Mutating an antibody Fv against a DUF982 domain protein

An arginine in a short loop between helices marked the site, with a tyrosine and further arginines nearby. The target was a DUF982 domain-containing protein from the Rhizobium/Agrobacterium group, and the binder was an antibody Fv. Every structure, and every verdict on whether binding rose, fell or held, came from computation rather than measurement.

Target sequence: MSGGQKMISSSAREDIVQWRVPVAIRIGYGPIELVQGPAEACRYLADRWPFVGGTYHDLAESRCRAAMYRRASVEEARNIFISAAQEACLLD

Starting Fv: VH: QVQLQQSGAEVMKPGASVKISCKGTGYNVLKRFMEWVKQRPGHGLERIGEIFLKTGYTNYNEKFRGKATFTADKSSKTAYMQLSSLTSEDSAVYYCARQDNYNFAMDYWGQGTSVTVSS VL: DVLMTQTPLSLPVSLGDQASISCRSSQSFVYEDGEEFLEWYLQKPGQSPKLLIYKVSNLFSGVPDRFSGSGSGTDFTLKISRVEAEDLGVYYCFQMPFESSTFGGGTKLEIK

Here is the predicted structure of the unmutated complex.
Amino acid sequence: MSGGQKMISSSAREDIVQWRVPVAIRIGYGPIELVQGPAEACRYLADRWPFVGGTYHDLAESRCRAAMYRRASVEEARNIFISAAQEACLLD
Amino acid sequence: QVQLQQSGAEVMKPGASVKISCKGTGYNVLKRFMEWVKQRPGHGLERIGEIFLKTGYTNYNEKFRGKATFTADKSSKTAYMQLSSLTSEDSAVYYCARQDNYNFAMDYWGQGTSVTVSS
Amino acid sequence: DVLMTQTPLSLPVSLGDQASISCRSSQSFVYEDGEEFLEWYLQKPGQSPKLLIYKVSNLFSGVPDRFSGSGSGTDFTLKISRVEAEDLGVYYCFQMPFESSTFGGGTKLEIK
């Protein structure tokens, strides 16, 4: 039975929010890593970011965390994460 | 102590624009969103939108898009809200509030700025 | 948009009574780890609103433990176990998500 309730609510944990296209980053001389969505992005921003205090780092943490809870646009959070990654020279 | 200090009351004519300010002290103002809230008698509280002072990133409630414009001065740690094309519907008390980074609640509020639009 | 409905609109009480305020949302937002982001604010006469409760049931710093929040899904309740004069004012619930965020219409707690 197709439901008409799909757009009204969201599920935690089971429907982990993901980006349509992952973001490819490289930390230092390591391998290319694919960041699949805002939850993984938060982990990178908190635990694996090469420096603290960049212009977009705090915003990216805020918006990626908010996007996990649909408090912010999921694709907008992706764009903001890309800005933080560019600033940290991690894109590609 | 976290404090949000807002500018004083404004009396404006219809059609004019007004700009009110909110200065944060006692915390890292640049690393937090600041929210704006409207209160009219009989209409309760309405969220207008938010600004991240460090970057100038903004989000607006659709109802207020084109009515409210947020800006910030990073050096003075002050957020501004401009209301354009004022009508009597814009007469209200306007609050700024700090958004918590983890639970998103508006945990500290300014004292409010009264805007009165009269002919 | 999320519609937040508070009941009652006015709640007359005697000091020392228990008070209960309802907030009902038009949509359910249960997120990661079961988190729900429903807040309660109190605006005392002549003052700015102040945060009482965040994430349904967590008391904000300095809020007396006679306040409690409960509920899930679309139905939420704020309770005051013993009303004191300083508790009088207008109570608002608030829920995200961002694009659909709104305050409830308010509940005025006042003396009978």

Numbering runs sequentially along each chain. Binder residues are labelled heavy or light, and all others are the target's. Each candidate was built on and compared with the reference, the best design up to that point.

1. With heavy F33D and light F37W, binding probably deteriorated sharply. In CDR-H1, heavy F33 had rested against L59 and R63. The aspartate formed a salt bridge with R63 and a hydrogen bond to S62 but left L59. In CDR-L1, the tryptophan kept Y69 and reached R71. The pose shifted, and heavy Q99 lost its hydrogen bond to R63. The polar gains may not have repaid the lost hydrophobic cover, though neither mutation was isolated.

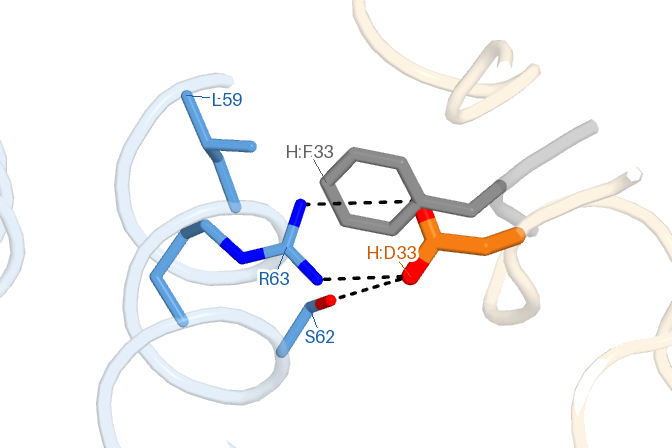
Heavy F33D with target L59, S62 and R63, the old side chain in gray, the new one in orange and target residues in blue. Each close-up shows one of several predicted models, with close polar atoms joined by dashes; the text goes by what most predictions agree on, which may be fewer bonds.

2. After heavy F104Y and light E35N, the binder likely bound far more loosely. The complex could not be modelled reliably. Heavy F104 in CDR-H3 had nestled among R65, A66, Y69 and R71, while light E35 in CDR-L1 lay against Y69. An added hydroxyl might fit poorly in such close surroundings, but that remained an inference.

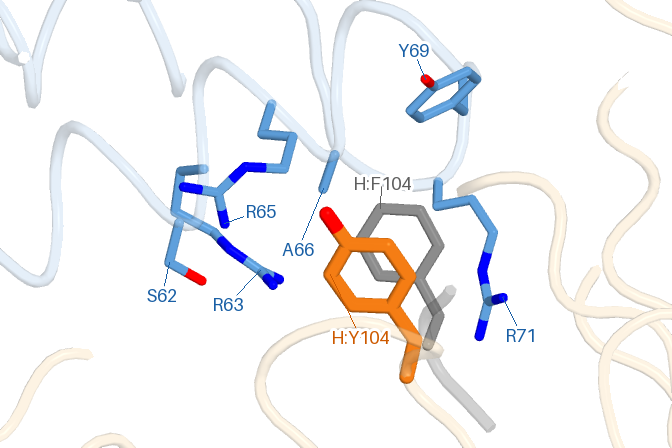
Heavy F104Y with target S62, R63, R65, A66, Y69 and R71.

3. The predicted affinity of light D33F came out about even with the reference. This CDR-L1 aspartate had formed a salt bridge with R13, whereas the phenylalanine only grazed M68 and Y69. The charge pair seemed dispensable, and the ring offered no net gain. The starting design remained the reference.

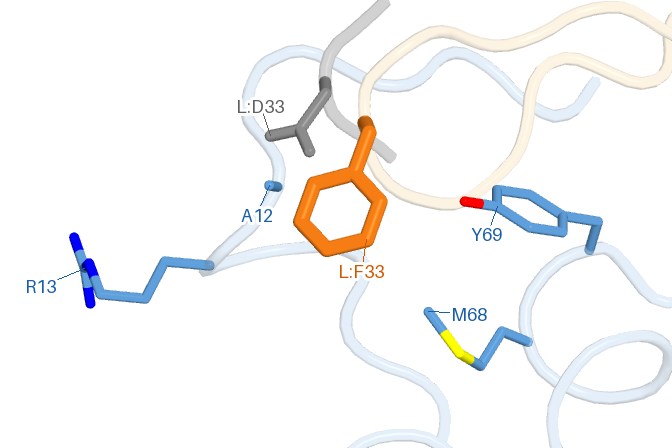
Light D33F with target A12, R13, M68 and Y69.

4. Heavy F33I and F104Y with light Y31W and P97D rendered the modelled binder much less sticky. No dependable pose emerged. The candidate altered the rings at heavy 33 and 104, enlarged the CDR-L1 ring lying against Y69 and R70, and put a charge where a CDR-L3 proline had brushed R70. Heavy F104Y was shared with candidate 2, which made it a suspect without establishing blame.

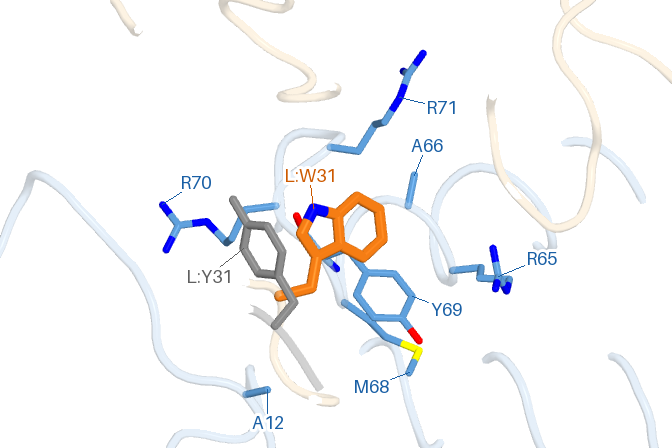
Light Y31W, laid onto the earlier design's pose, with target A12, R65, A66, M68, Y69, R70 and R71.

5. Heavy K54G seemed favorable to predicted binding. The CDR-H2 lysine had formed a salt bridge with D58 and hydrogen bonds to the backbone of G53 and G54. Glycine merely skimmed target T55, and heavy F104 lost touch with Y69. These losses did not explain the gain. Perhaps glycine relaxed the loop, or the lysine had been costly to immobilize and strip of water. This candidate became the reference.

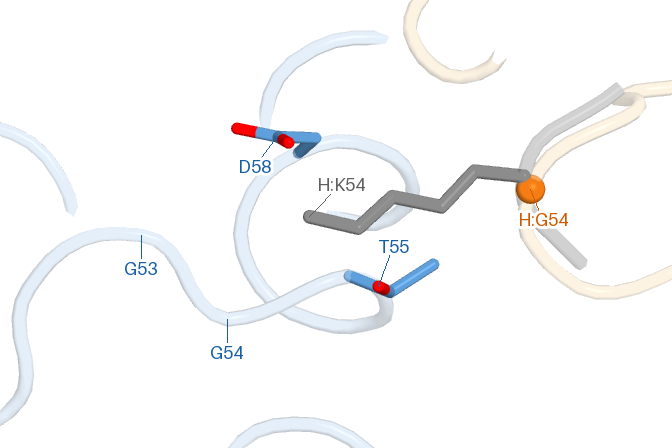
Heavy K54G with target G53, G54, T55 and D58.

6. Tighter binding was computed for heavy N101K with light E32S. In CDR-H3, an asparagine that hardly reached R65 gave way to a lysine salt-bridged to E61. In CDR-L1, the serine gave up the glutamate's contact with I16 and its hydrogen bond to the V17 backbone, and just brushed D15. The pose moved, bringing heavy F33 against S62, heavy Y57 against R63 and light F98 against R71, while heavy Q99 lost its bond to R63. The new charge pair or the reseating could have helped. Both mutations were carried forward.

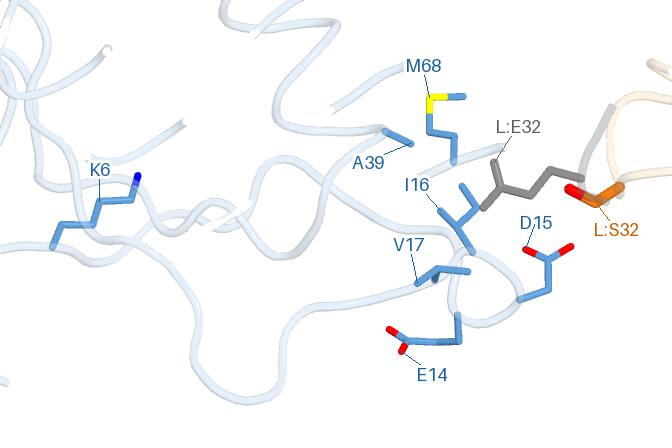
Light E32S with target K6, E14, D15, I16, V17, A39 and M68.

7. With heavy N28A and light Y31H, P97S and F98E, binding probably improved. The clearest change was in CDR-L3. Light E98 kept the backbone hydrogen bond to R70 and the contacts with A72 and S73, left R71, and added V74 and a salt bridge to R70. An acid plausibly suited this basic loop, although it was not tested alone. Light H31 preserved the tyrosine's contacts, light S97 stayed marginal, and heavy 28 remained clear of the target. Heavy K101 exchanged its E61 salt bridge for a backbone hydrogen bond with R65, and light F37 reached R71. All four mutations entered the reference.

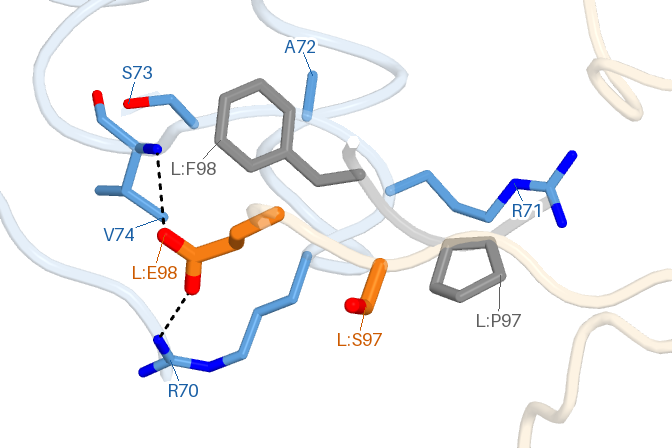
Light F98E and P97S with target R70, R71, A72, S73 and V74.

8. After the reversion light H31Y, the binder likely bound as before. Either ring lay against Y69 and R70 and hydrogen-bonded to the Y69 backbone. New contacts between light D33 and Y69 brought no evident benefit. The histidine was retained, but it was probably not the source of the preceding gain.

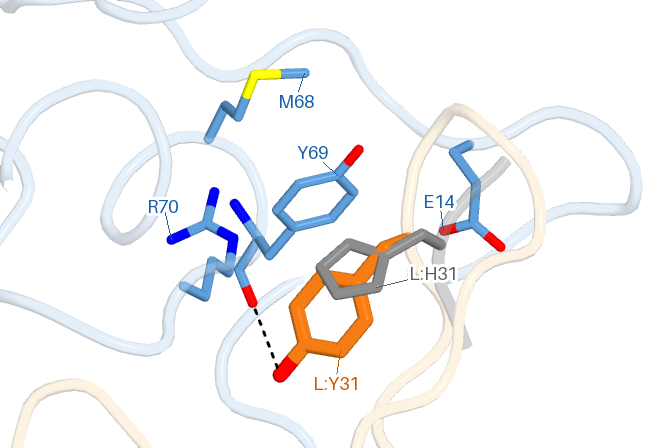
Light H31Y with target E14, M68, Y69 and R70, the old binder laid onto the new pose.

9. The computed affinity of light M96S with S101H came out roughly level with the reference. In CDR-L3, the methionine had leaned on R71. The serine kept that contact and added a hydrogen bond, and the histidine also bonded to R71 from a previously idle position. However, light E39 lost its salt bridge to R71, and heavy F104 and light H31 eased away from Y69. Gains and losses may have cancelled, and neither mutation was kept.

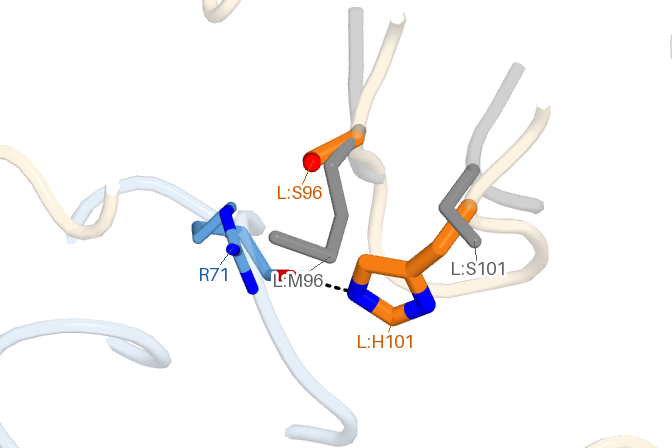
Light M96S and S101H with target R71.

10. Light M96Q left the binder less sticky in the prediction. Glutamine touched and hydrogen-bonded to R71, and heavy E35 gained a salt bridge to that arginine. The light E39 bridge and the heavy F104 contact with Y69 were again lost. These contacts did not explain why glutamine fared worse than the serine candidate, though a larger polar group may have been harder to bury. Methionine stayed.

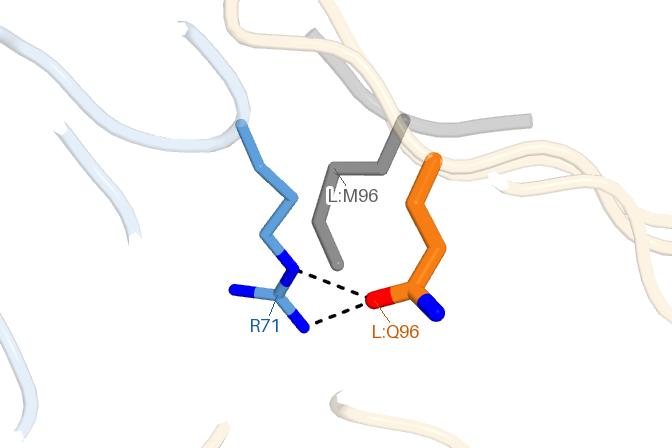
Light M96Q with target R71.

11. Heavy E50S with light F37K appeared strongly unfavorable to modelled binding. Shortening the CDR-H2 glutamate removed its salt bridge to R63. The lysine still lay against Y69 and R71, but replaced an aromatic face with a positive charge beside an arginine. Heavy F104 also lost Y69, and light E98 lost S73. Either mutation could have been costly, since both worsened the charge match with a basic surface.

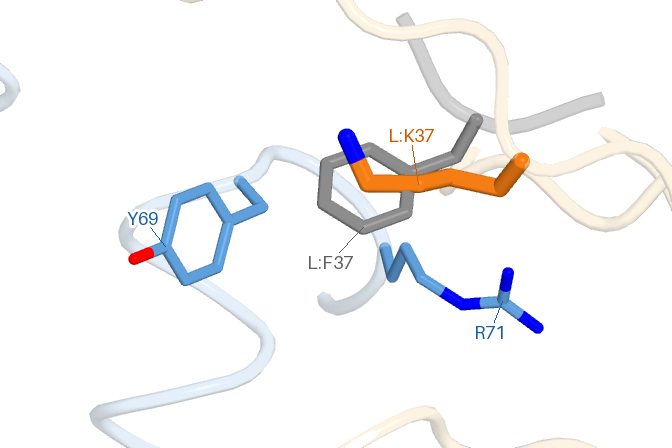
Light F37K with target Y69 and R71.

12. Essentially unaltered binding was computed for light D33N with E35K. The asparagine settled against Y69, which the aspartate had only skimmed, while the lysine drew back from the glutamate's contact with that ring. Light E98 lost some contact with R70. This stretch of CDR-L1 apparently did not need its negative charges. The reference stood.

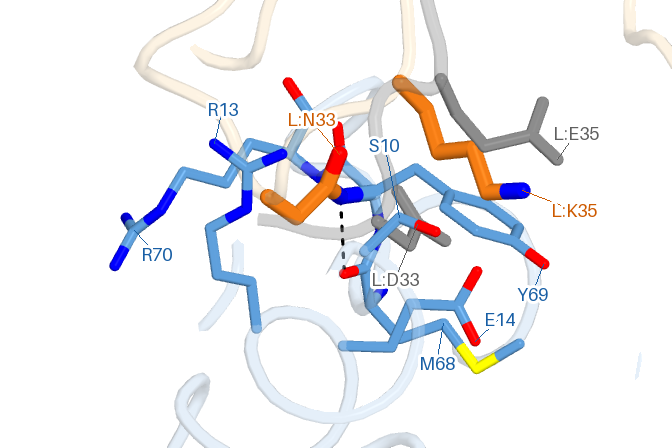
Light D33N and E35K with target S10, R13, E14, M68, Y69 and R70, the old binder laid onto the new pose.

13. With heavy F33Y and Y102Q plus light F29Q and E98Y, binding probably deteriorated greatly. Heavy Y33 hydrogen-bonded to R63 but abandoned L59 and S62. Heavy Q102 replaced the CDR-H3 ring's contact with R65 by a backbone hydrogen bond, and light Q29 in CDR-L1 scarcely reached R13. Light Y98 regained R71 but forfeited V74 and the R70 salt bridge. The pose shifted, and light F37 and E39 lost their hold on R71. No single cause could be assigned, although the loss of L59 echoed candidate 1.

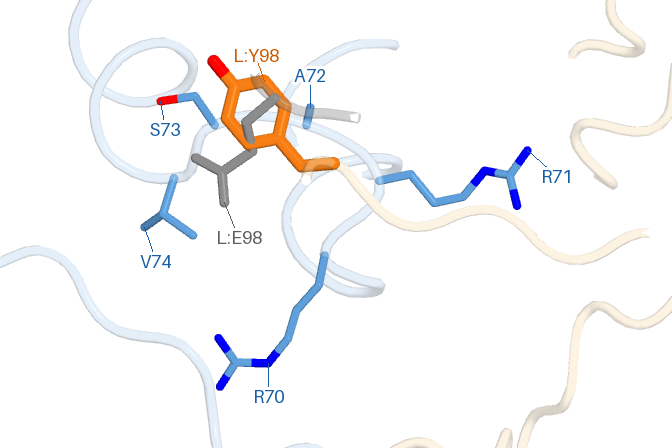
Light E98Y with target R70, R71, A72, S73 and V74.

14. After heavy F52G and light F29M, E35D and E98D, the binder likely bound much more loosely. It could not be placed on the target with confidence. Glycine removed the CDR-H2 ring covering D58 and L59, and the shorter acid at light 98 might have struggled to reach R70. Light 29 had made no lasting contact and light 35 had tolerated lysine, so those two changes seemed less likely causes.

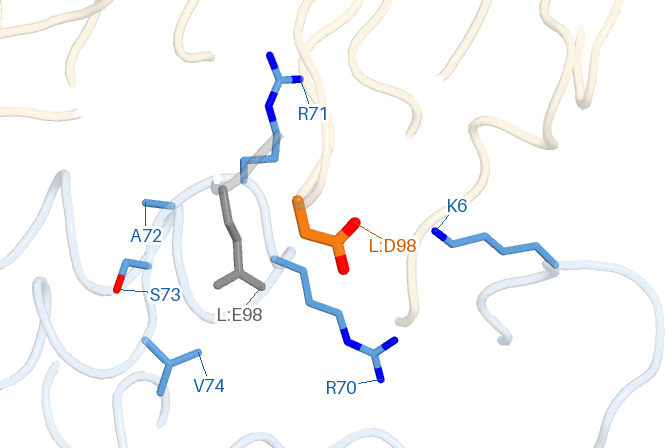
Light E98D with target K6, R70, R71, A72, S73 and V74.

15. The expected affinity of light E35I with M96S came out about even. Isoleucine lay against Y69 as glutamate had, and serine again hydrogen-bonded to R71. As with glutamine at light 96, heavy E35 gained a salt bridge to R71, light E39 lost its own, and heavy F104 left Y69. The arginine seemed to swap partners without net benefit, and the reference was unchanged.

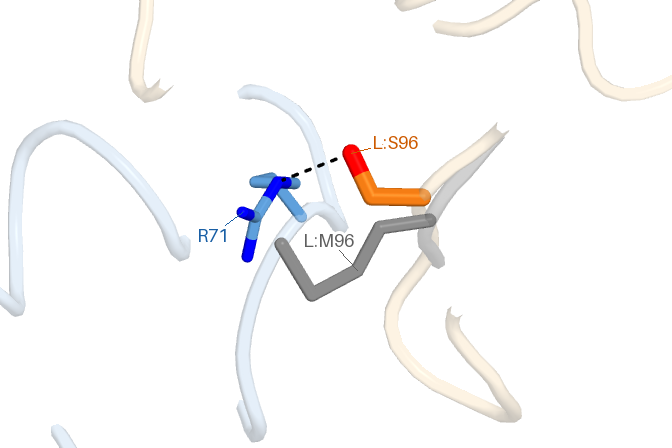
Light M96S with target R71.

16. Heavy F52R with N103K made the binder far less sticky by prediction. No trustworthy complex was obtained. Arginine might have paired with D58, but it would be a poor substitute for a ring against L59. The lysine added positive charge to CDR-H3, at a position previously out of contact, near an arginine-rich site. Both candidates lacking heavy F52 fared badly, though each carried other mutations.

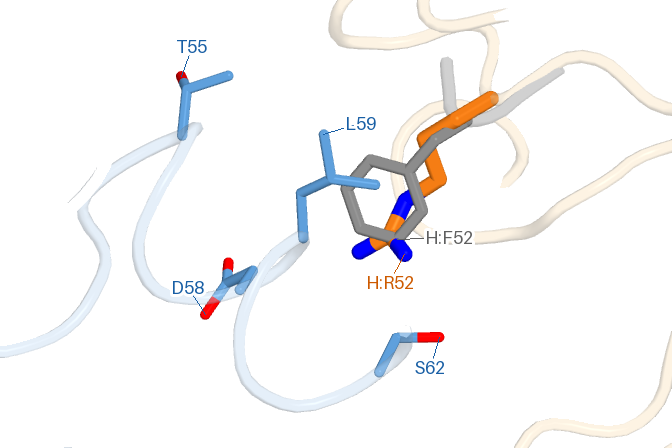
Heavy F52R with target T55, D58, L59 and S62.

Candidate 7 was the best design overall, with a confidently modelled interface and predicted binding far better than the start. It carried heavy N28A, K54G and N101K and light Y31H, E32S, P97S and F98E.

Final Fv: VH: QVQLQQSGAEVMKPGASVKISCKGTGYAVLKRFMEWVKQRPGHGLERIGEIFLGTGYTNYNEKFRGKATFTADKSSKTAYMQLSSLTSEDSAVYYCARQDKYNFAMDYWGQGTSVTVSS VL: DVLMTQTPLSLPVSLGDQASISCRSSQSFVHSDGEEFLEWYLQKPGQSPKLLIYKVSNLFSGVPDRFSGSGSGTDFTLKISRVEAEDLGVYYCFQMSEESSTFGGGTKLEIK

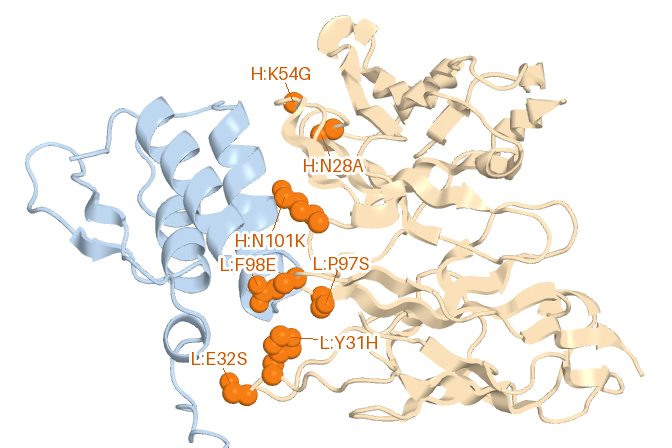
The whole final complex, with the target in pale blue, the binder in pale orange and side chains that differ from the start as orange spheres.

The predictions favored hydrophobic cover over the helical patch around L59, supplied by heavy F33, F52, T55 and Y57. They also favored rings against R65, Y69 and R71, from heavy Y102 and F104 and light F37, with histidine or tyrosine at light 31. Glutamates met the arginines: heavy E50 with R63, light E39 with R71 and light E98 with R70. Most of these preferences were inferred from contacts and combined mutations, whereas glycine over lysine at heavy 54 was shown in isolation. Light 33 and 35 were permissive, and light 96 accepted methionine or, alongside other changes, serine.

The predictions argued against glutamine at light 96 and, less directly, against replacing the phenylalanines at heavy 33, 52 and 104, removing the acids facing R63 and R70, or placing a positive charge beside R71. Extra hydrogen bonds and salt bridges did not reliably improve predicted binding when they displaced existing contacts.